The target was a DUF427 domain-containing protein from Mesorhizobium.

Target sequence: MQASGAISRHHAGSRHHAGQLAIEPFAGTVTVRFSDAIVAATERAKVLREEGHEPVFYIPFEDIYFDLFEKTNTTSESPPKGTASYWRVHAVGSSADDFMWAYETPDTAARAIARHGAFDPQKARIDVEPAEDKRHTPHVTE

Starting minibinder sequence: SEESRAKRELARLLRSLGEFLLENGVTEESRETIAEFKERLARQQQRVAEAREEFERRGGKPNRQ

Here is the predicted structure of the unmutated complex.
């Protein structure tokens, strides 16, 4: 690593300051409500961390109750993630625009959240329950 | 807690429906199974609500505003 170890960290630090993304599996349960209805619930969320932003939970499409959602024409650009598509939610005589978004063809840095949806915290109630540290279950068999 | 367990069961039920749809799609043959999943989802939503109400009756505080 010659002296380049420090230089590499310095250049990597610049990249981190320029919008570095980190996407990691979340150990626990994430539940999303609109009104009194649970519209998504997962044990396999991912957390996207981006400098200068609050962490965002992304939920696999399989764990979203898509019957309640309607994709709209709204899109947005968010380098380095790509183009987001947006969905409206409906439940019991209520609806909310731009309730969920997803990067259907994410850029390389965001490939881990392909086929995952994120939810607007101003419109959704998002309950996050970290898993307890139960690395083993002595009597559990399949 | 009861509410947490009910939420985890709901998550598993949602995933089961999602996986079923990926494998089978929405067809005449799958419509009855999809309807059964939706009924189970509605019941499980109610179980989550009931668990929350029971926790609150026993003096617990929900982890939300």
């Amino acid at each position: 690593m010659q002296a380049s170890g420090a230089i590499s960290r310095h250049h990597a630090g610049s990249r981190h300051h320029a919008g570095q993304l980190a996407i990691e599996p979340f150990a626990g349960t994430v539940t999303v409500r609109f009104s009194d209805a649970i519209v998504a619930a997962t044990e396999r969320a991912k957390v996207l961390r981006e400098e200068g932003h609050e962490p965002v939970f992304y939920i696999p499409f399989e764990d979203i109750y898509f019957d309640l959602f309607e994709k709209t024409n709204t899109t947005s650009e968010s380098p380095p993630k790509g183009t987001a598509s947006y969905w409206r939610v409906h439940a019991v005589g209520s609806s909310a625009d731009d309730f969920m978004w997803a990067y259907e063809t994410p850029d390389t840095a965001a490939r881990a959240i392909a086929r995952h949806g994120a939810f607007d915290p101003q419109k959704a109630r998002i309950d996050v329950e970290p898993a307890e540290d139960k690395r083993h279950t002595p009597h559990v068999t399949e | 807690s009861e509410e947490s367990r009910a939420k985890r069961e709901l998550a598993r039920l949602l995933r089961s429906l999602g996986e079923f749809l990926l494998e089978n799609g929405v067809t005449e043959e799958s419509r009855e199974t999809i309807a059964e999943f939706k009924e189970r989802l509605a019941r499980q939503q109610q179980r989550v609500a009931e668990a929350r109400e029971e926790f609150e009756r026993r003096g617990g505080k929900p982890n939300r505003q």

All structures and binding effects described here are model predictions, and experiments might show otherwise.

## Step 1: L17->Y

In the L17->Y variant, the predicted interaction with the target was greatly strengthened. L17, in the binder's first helix, had made no stable contact, whereas the tyrosine lay against target Y65 and D67 and hydrogen-bonded to D67. Its long ring and terminal hydroxyl probably suited this mixed aromatic and acidic patch. Binder L14 also exchanged a contact with target A41 for one with target I64. The variant became the template, the best design so far and the basis for further mutation.

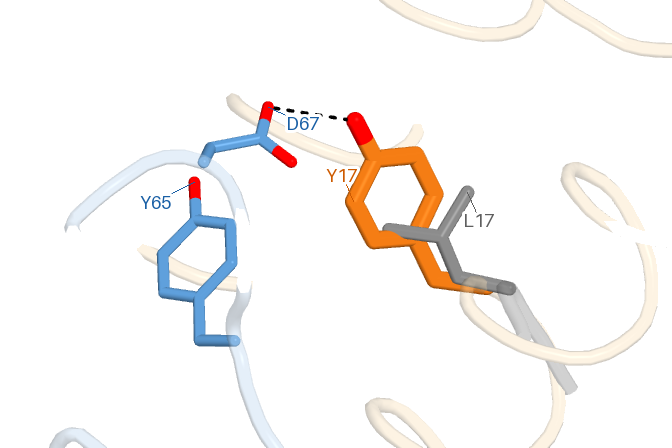
L17->Y is shown with the old side chain in gray, the new one in orange, and target Y65 and D67 in blue. These views use one predicted model apiece and draw its polar contacts as dashes; the text follows the consensus of the predictions, so the two can differ.

## Step 2: E3->Y

E3->Y left the binder's modelled hold on the target tighter than the template's. The glutamate, near the start of helix 1, had lacked a steady partner, while the tyrosine hydrogen-bonded to target D127. Removing a negative charge near this acidic strand may also have helped. Elsewhere, binder R52 settled against target R33, and binder R8 left target T29. The mutation was carried forward.

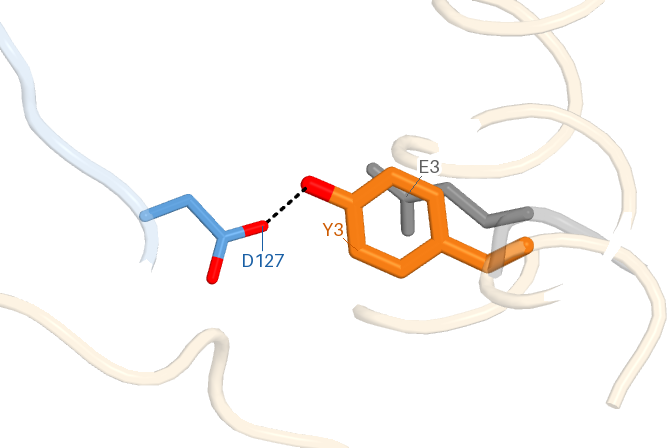
E3->Y is shown beside target D127.

## Step 3: V48->M

V48->M appeared highly detrimental to predicted binding. In helix 2, valine and methionine alike rested against target I38, so the contacts did not explain the loss. A long, flexible side chain may have fitted less well than a compact, branched one. The template kept V48.

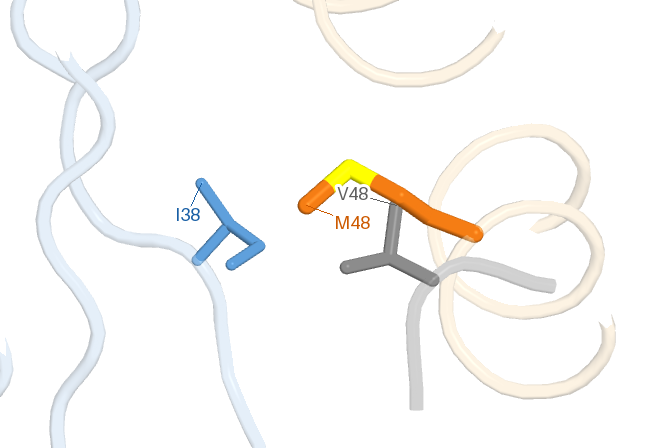
V48->M is shown next to target I38.

## Step 4: Q45->Y + Q65->V

In the model, Q45->Y + Q65->V left the binder much worse at binding the target. In helix 2, Y45 preserved the glutamine's packing with target I38 and its hydrogen bond to that residue's backbone, and also reached target Y65. At the binder's C-terminus, V65 kept the packing and backbone pairing with target I126 and added target F57 and V128.

Despite these local gains, binder Y3 and K7 lost their polar links to target D127, and binder L14 left target I64. Those losses may have been decisive, but neither mutation could be blamed alone. The pair was discarded.

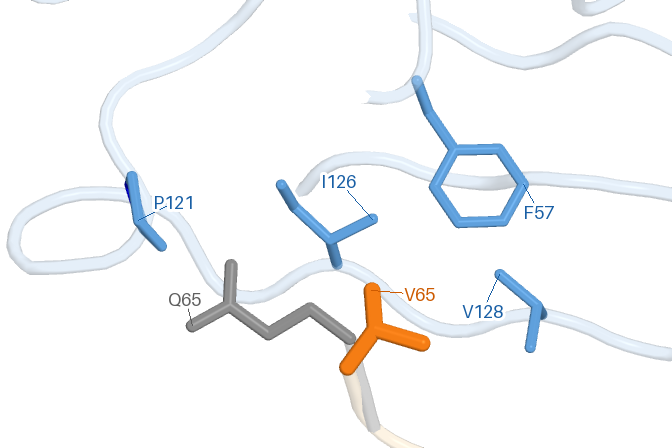
Q65->V is shown among target F57, P121, I126 and V128.

## Step 5: V48->L

The V48->L variant's engagement with the target was predicted to remain about steady. Leucine met target I38 as valine had. Set beside the methionine result, this suggested that the site could accept a somewhat larger side chain if it was branched. The template was unchanged.

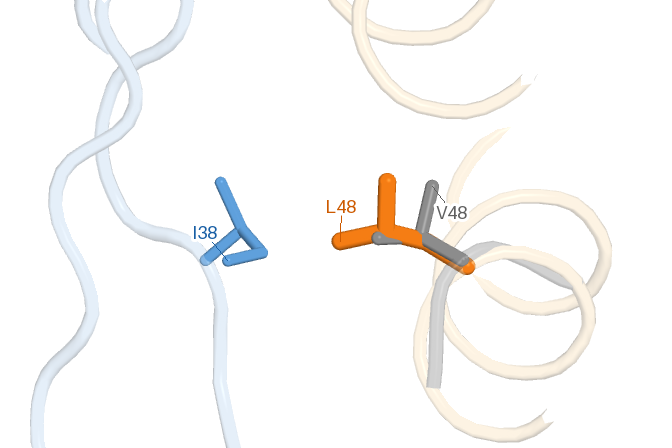
V48->L is drawn with target I38.

## Step 6: Y3->N

In the Y3->N variant, the computed interaction with the target was weakened. The short asparagine lost the hydrogen bond to target D127 and only grazed target E129, so a polar group without the tyrosine's reach seemed insufficient. Binder R8 regained target T29, while binder L14 lost target I64. Y3 was retained.

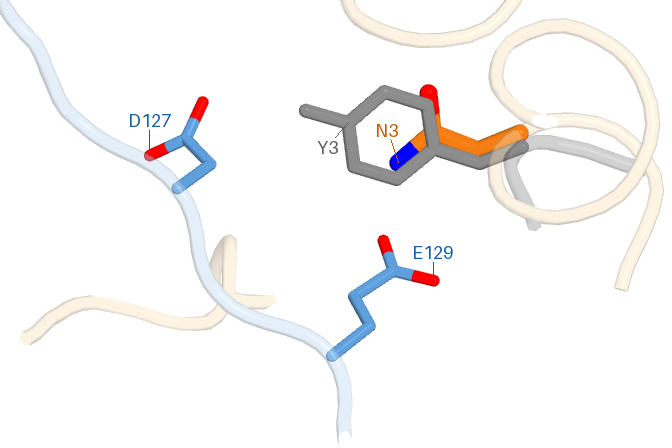
Y3->N is shown near target D127 and E129.

## Step 7: K7->T + K38->Y

K7->T + K38->Y left the predicted hold on the target far looser than the template's. In helix 1, threonine still touched target T31 but could not replace the lysine's salt bridges to target D127 and E129. In helix 2, Y38 traded a salt bridge with target D67 for a hydrogen bond, and lay against target Y65 and D67. Binder Y3 also lost target D127, and binder L14 lost target I64. The missing charge at position 7 was a plausible cause, although this step did not isolate it. Neither mutation was kept.

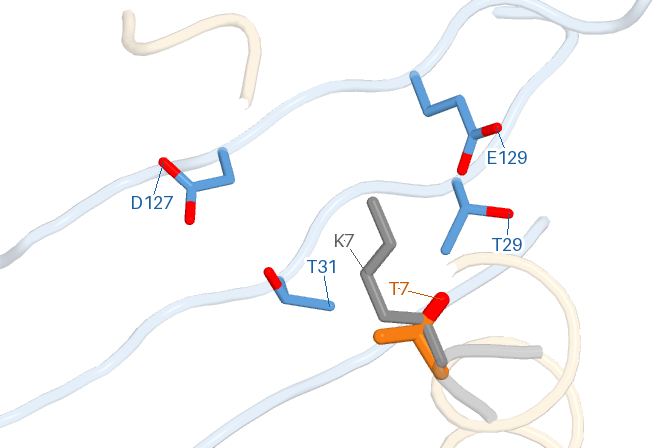
K7->T is shown with target T29, T31, D127 and E129.

## Step 8: R15->Y

R15->Y appeared detrimental to modelled binding. The helix 1 arginine had formed a salt bridge with target D63, despite lying against the similarly charged target R44. Tyrosine contacted target R44 and E62 but gave up D63. Binder E19 also came near the like charge of target E62, and binder L14 left target I64. The salt bridge was apparently worth more than relief from repulsion, and R15 stayed.

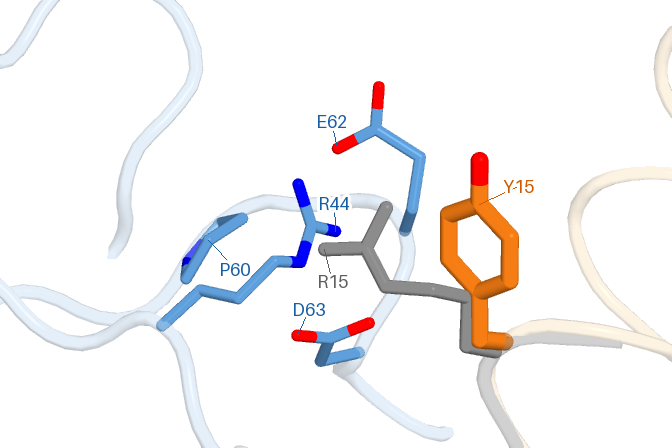
R15->Y is drawn among target R44, P60, E62 and D63.

## Step 9: K7->Q

In the model, K7->Q left the binder worse at binding the target. Glutamine hydrogen-bonded to target T31, but the salt bridges to target D127 and E129 disappeared, as did the packing of binder L14 with target I64 and of binder R15 with target D63. This single mutation supported the inference that the acidic strand favored a positive charge at binder position 7. It was not adopted.

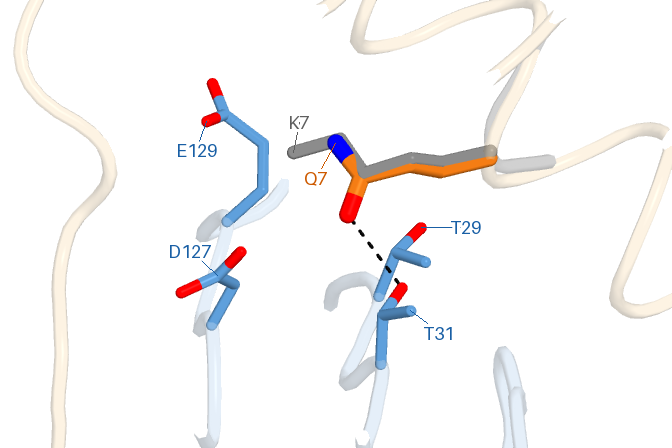
K7->Q is shown alongside target T29, T31, D127 and E129.

## Step 10: K7->Y

The K7->Y variant's engagement with the target was predicted to fade sharply. Lysine had touched target T31 and bridged target D127 and E129, a role a neutral ring would be unlikely to fill. The variant could not be placed reliably on the target, so no new contacts could be assigned. The template kept K7.

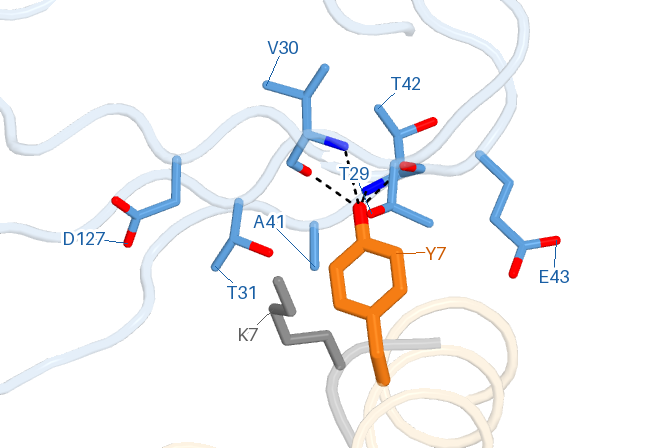
K7->Y is drawn with target residues including T29, T31, E43 and D127.

## Step 11: G18->S + K38->E

In the G18->S + K38->E variant, the predicted interaction was essentially preserved. G18, in helix 1, had only brushed target E62, whereas serine rested against it and hydrogen-bonded to its backbone. Binder E38 replaced the salt bridge to target D67 with an encounter between like charges, and binder R15 shifted its packing from target D63 to E62. A gain and a loss may have cancelled, or both may have been small. The pair was not carried forward.

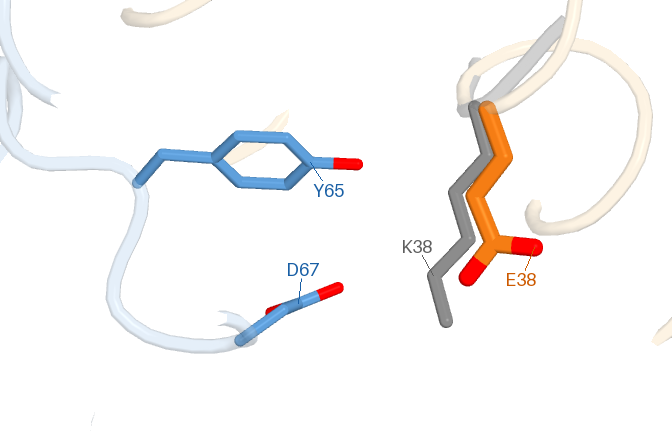
K38->E is shown beside target Y65 and D67.

## Step 12: Y3->W

Y3->W left the computed hold on the target much as it was. Tryptophan leaned against target D127 without the tyrosine's hydrogen bond. Since glutamate and asparagine had both fared worse, a large aromatic side chain seemed to matter more here than that particular bond. Y3 remained in the template.

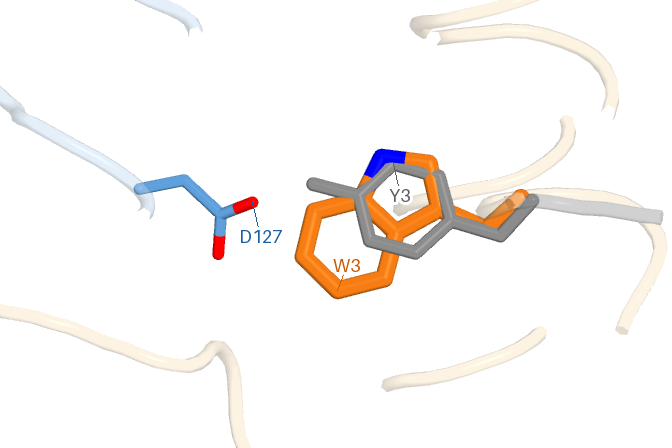
Y3->W is shown next to target D127.

## Step 13: L41->I + R64->I

L41->I + R64->I appeared beneficial to predicted binding. In helix 2, isoleucine contacted target Y65 as leucine had. In the binder's C-terminal loop, R64 had sat near the like charge of target R125, and its replacement lay against target R125 and D127. Binder Q65 gained target V128, while binder L14 lost target I64, a contact that therefore seemed dispensable. Exchanging repulsion for packing was a reasonable explanation, but neither mutation was tested alone. Both entered the template.

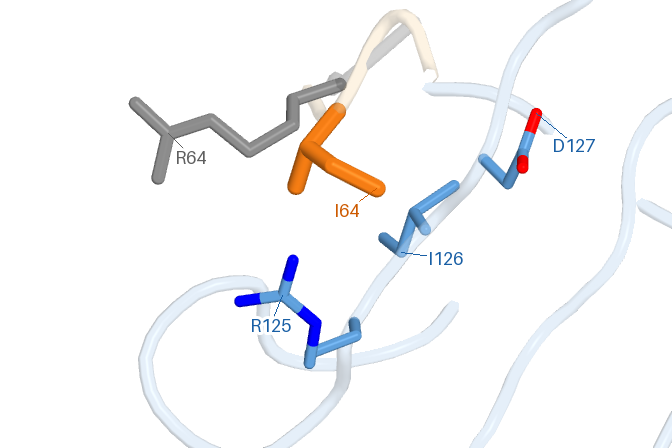
R64->I is drawn with target R125, I126 and D127.

## Step 14: K7->Y

Modelled on the updated template, K7->Y again left the binder much worse at binding the target. The lysine had still contacted target T31, D127 and E129, and the tyrosine variant again had no dependable bound arrangement. The newly adopted isoleucines evidently could not compensate, and K7 was kept.

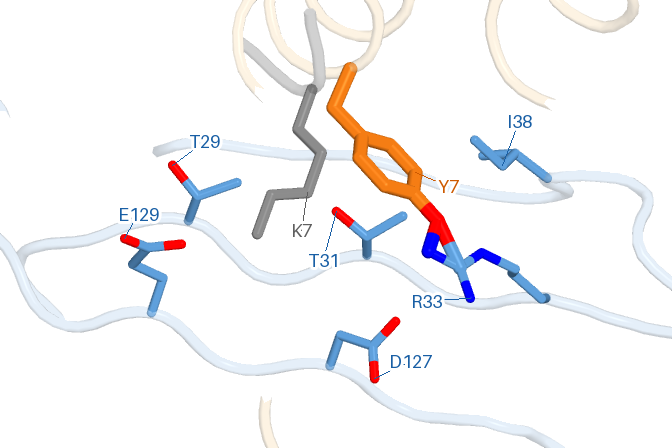
K7->Y is shown with target residues including T31, R33, D127 and E129.

## Step 15: I41->V + Q65->Y

The I41->V + Q65->Y variant's engagement was expected to remain about steady. The smaller valine still reached target Y65. The binder's new terminal tyrosine kept the glutamine's contacts with target F57, I126 and V128, including backbone pairing with I126. It also touched target P55 and hydrogen-bonded to its backbone. These additions brought the pair no net benefit, perhaps because the tail relied mainly on its main chain. The template was unchanged.

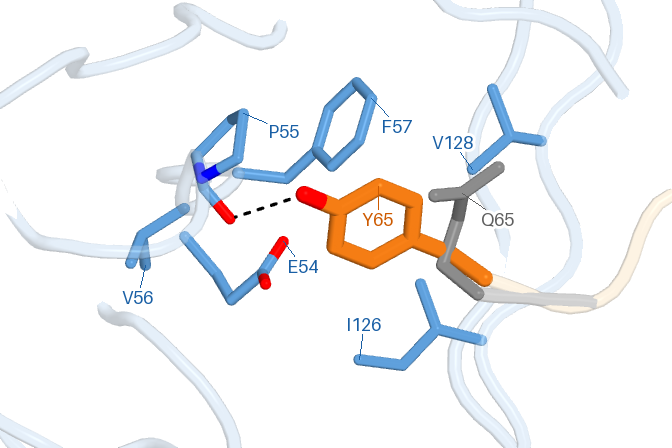
Q65->Y is shown among target residues including P55, F57, I126 and V128.

## Step 16: L10->F

In the L10->F variant, the modelled interaction was largely preserved. Both side chains reached from helix 1 to target I38 and A41, although binder K7 lost touch with target T31 in the variant. This hydrophobic patch seemed to tolerate a larger ring without rewarding it, and L10 stayed.

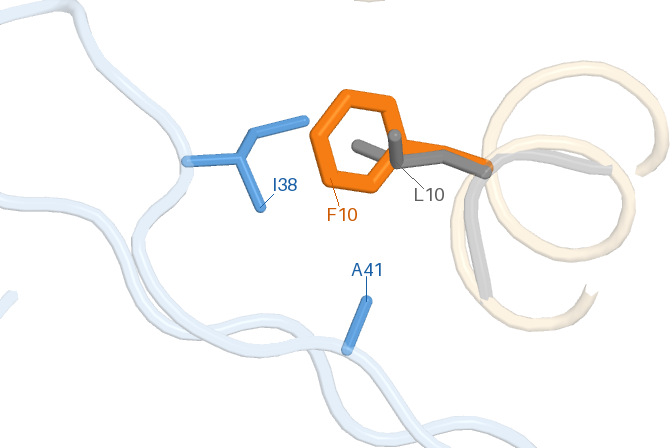
L10->F is drawn beside target I38 and A41.

## Step 17: L14->T

L14->T left the predicted hold on the target far looser than the template's. From the middle of helix 1, leucine had covered target A40, A41, D63 and Y65. The smaller, more polar threonine reached only target D63 and I64. A new hydrogen bond from binder N63 to the backbone of target V128 apparently could not offset the lost hydrophobic burial. The mutation was rejected.

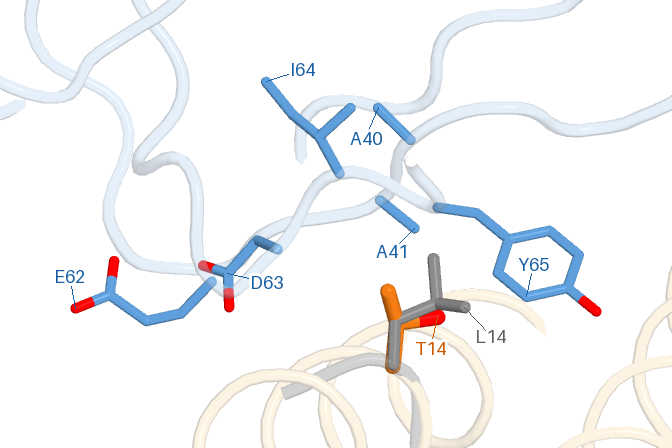
L14->T is shown with target A40, A41, E62, D63, I64 and Y65.

## Step 18: R15->V

R15->V appeared severely detrimental to computed binding. The binder adopted a different position, with valine against target D36 and A37 instead of the arginine's partners, target R44 and D63. Together with the tyrosine result, this suggested that the long, charged side chain helped secure helix 1 through its salt bridge. R15 was retained.

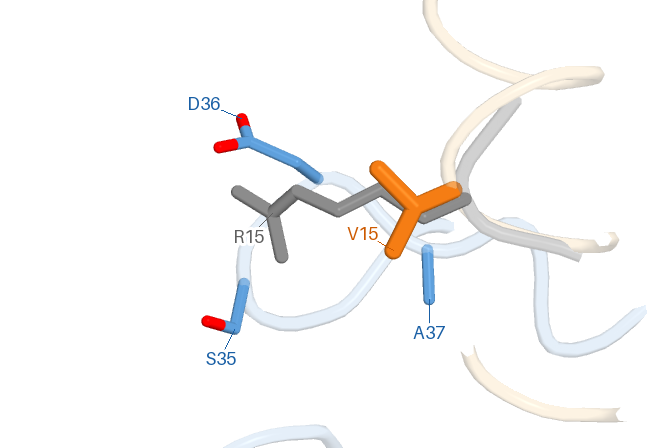
R15->V is shown near target S35, D36 and A37, with the old binder superimposed on the new pose.

## Step 19: S4->Y + P62->Y

In the model, S4->Y + P62->Y left the binder much worse at binding the target. In helix 1, Y4 lay against target E129 without the serine's hydrogen bond. In the binder's loop, P62 had skimmed target D127, and Y62 found no lasting partner. The binder shifted, breaking the polar links of its Y3 and K7 to target D127 and separating its L10 from target A41. Added bulk or the loss of proline's rigidity could have been responsible. Neither mutation was kept.

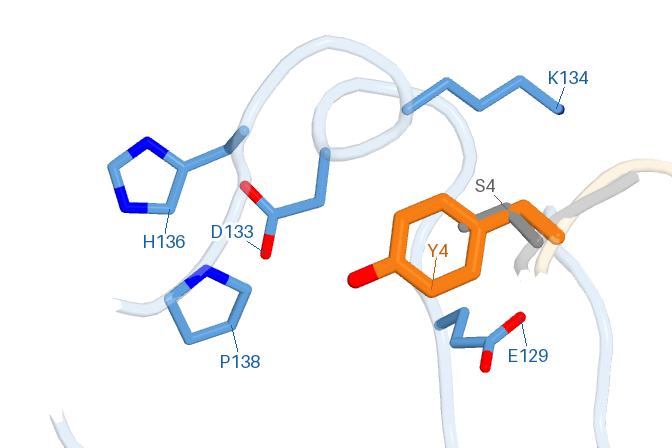
S4->Y is drawn with target E129, D133, K134, H136 and P138.

## The final design and the target's preferences

The best design was the template from step 13, carrying E3->Y + L17->Y + L41->I + R64->I. It was predicted to bind far better than the starting sequence, and its interface was modelled with confidence.

Final sequence: SEYSRAKRELARLLRSYGEFLLENGVTEESRETIAEFKERIARQQQRVAEAREEFERRGGKPNIQ

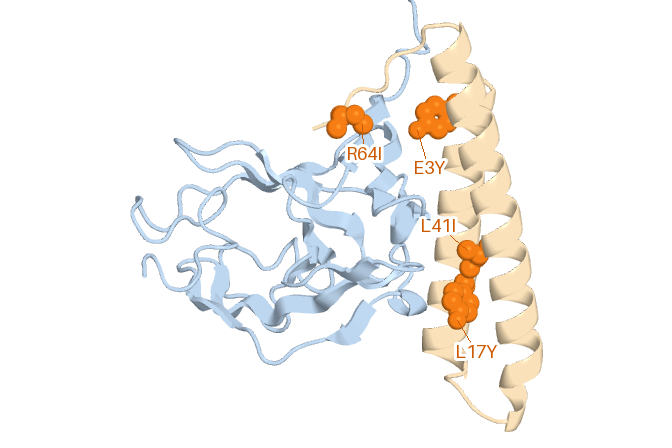
The final complex is shown with the target in pale blue, the binder in pale orange, and side chains that differ from the start as orange spheres.

The predictions favored an interface carried mainly by helix 1. At one end, an aromatic residue at binder position 3 and lysine at 7 faced the target's acidic strand at D127 and E129. Further along, the preferred side chains were leucine at 14 over target A40, A41 and Y65, arginine at 15 opposite target D63, and tyrosine at 17 against target Y65 and D67.

Around target I38, the predictions accepted leucine or phenylalanine at binder position 10 and valine or leucine at 48. Isoleucines at binder positions 41 and 64 were favored as a pair, with the binder's tail joining the backbone of target I126 and V128.

The changes to avoid in the binder were neutral replacements at 7 or 15, a small polar residue at 3 or 14, and methionine at 48. Tyrosines at 4, 45 and 62 were also suspect, though tested only in paired mutations. Overall, added contacts did not improve predicted binding when they came at the expense of the salt bridges made by binder K7 and R15.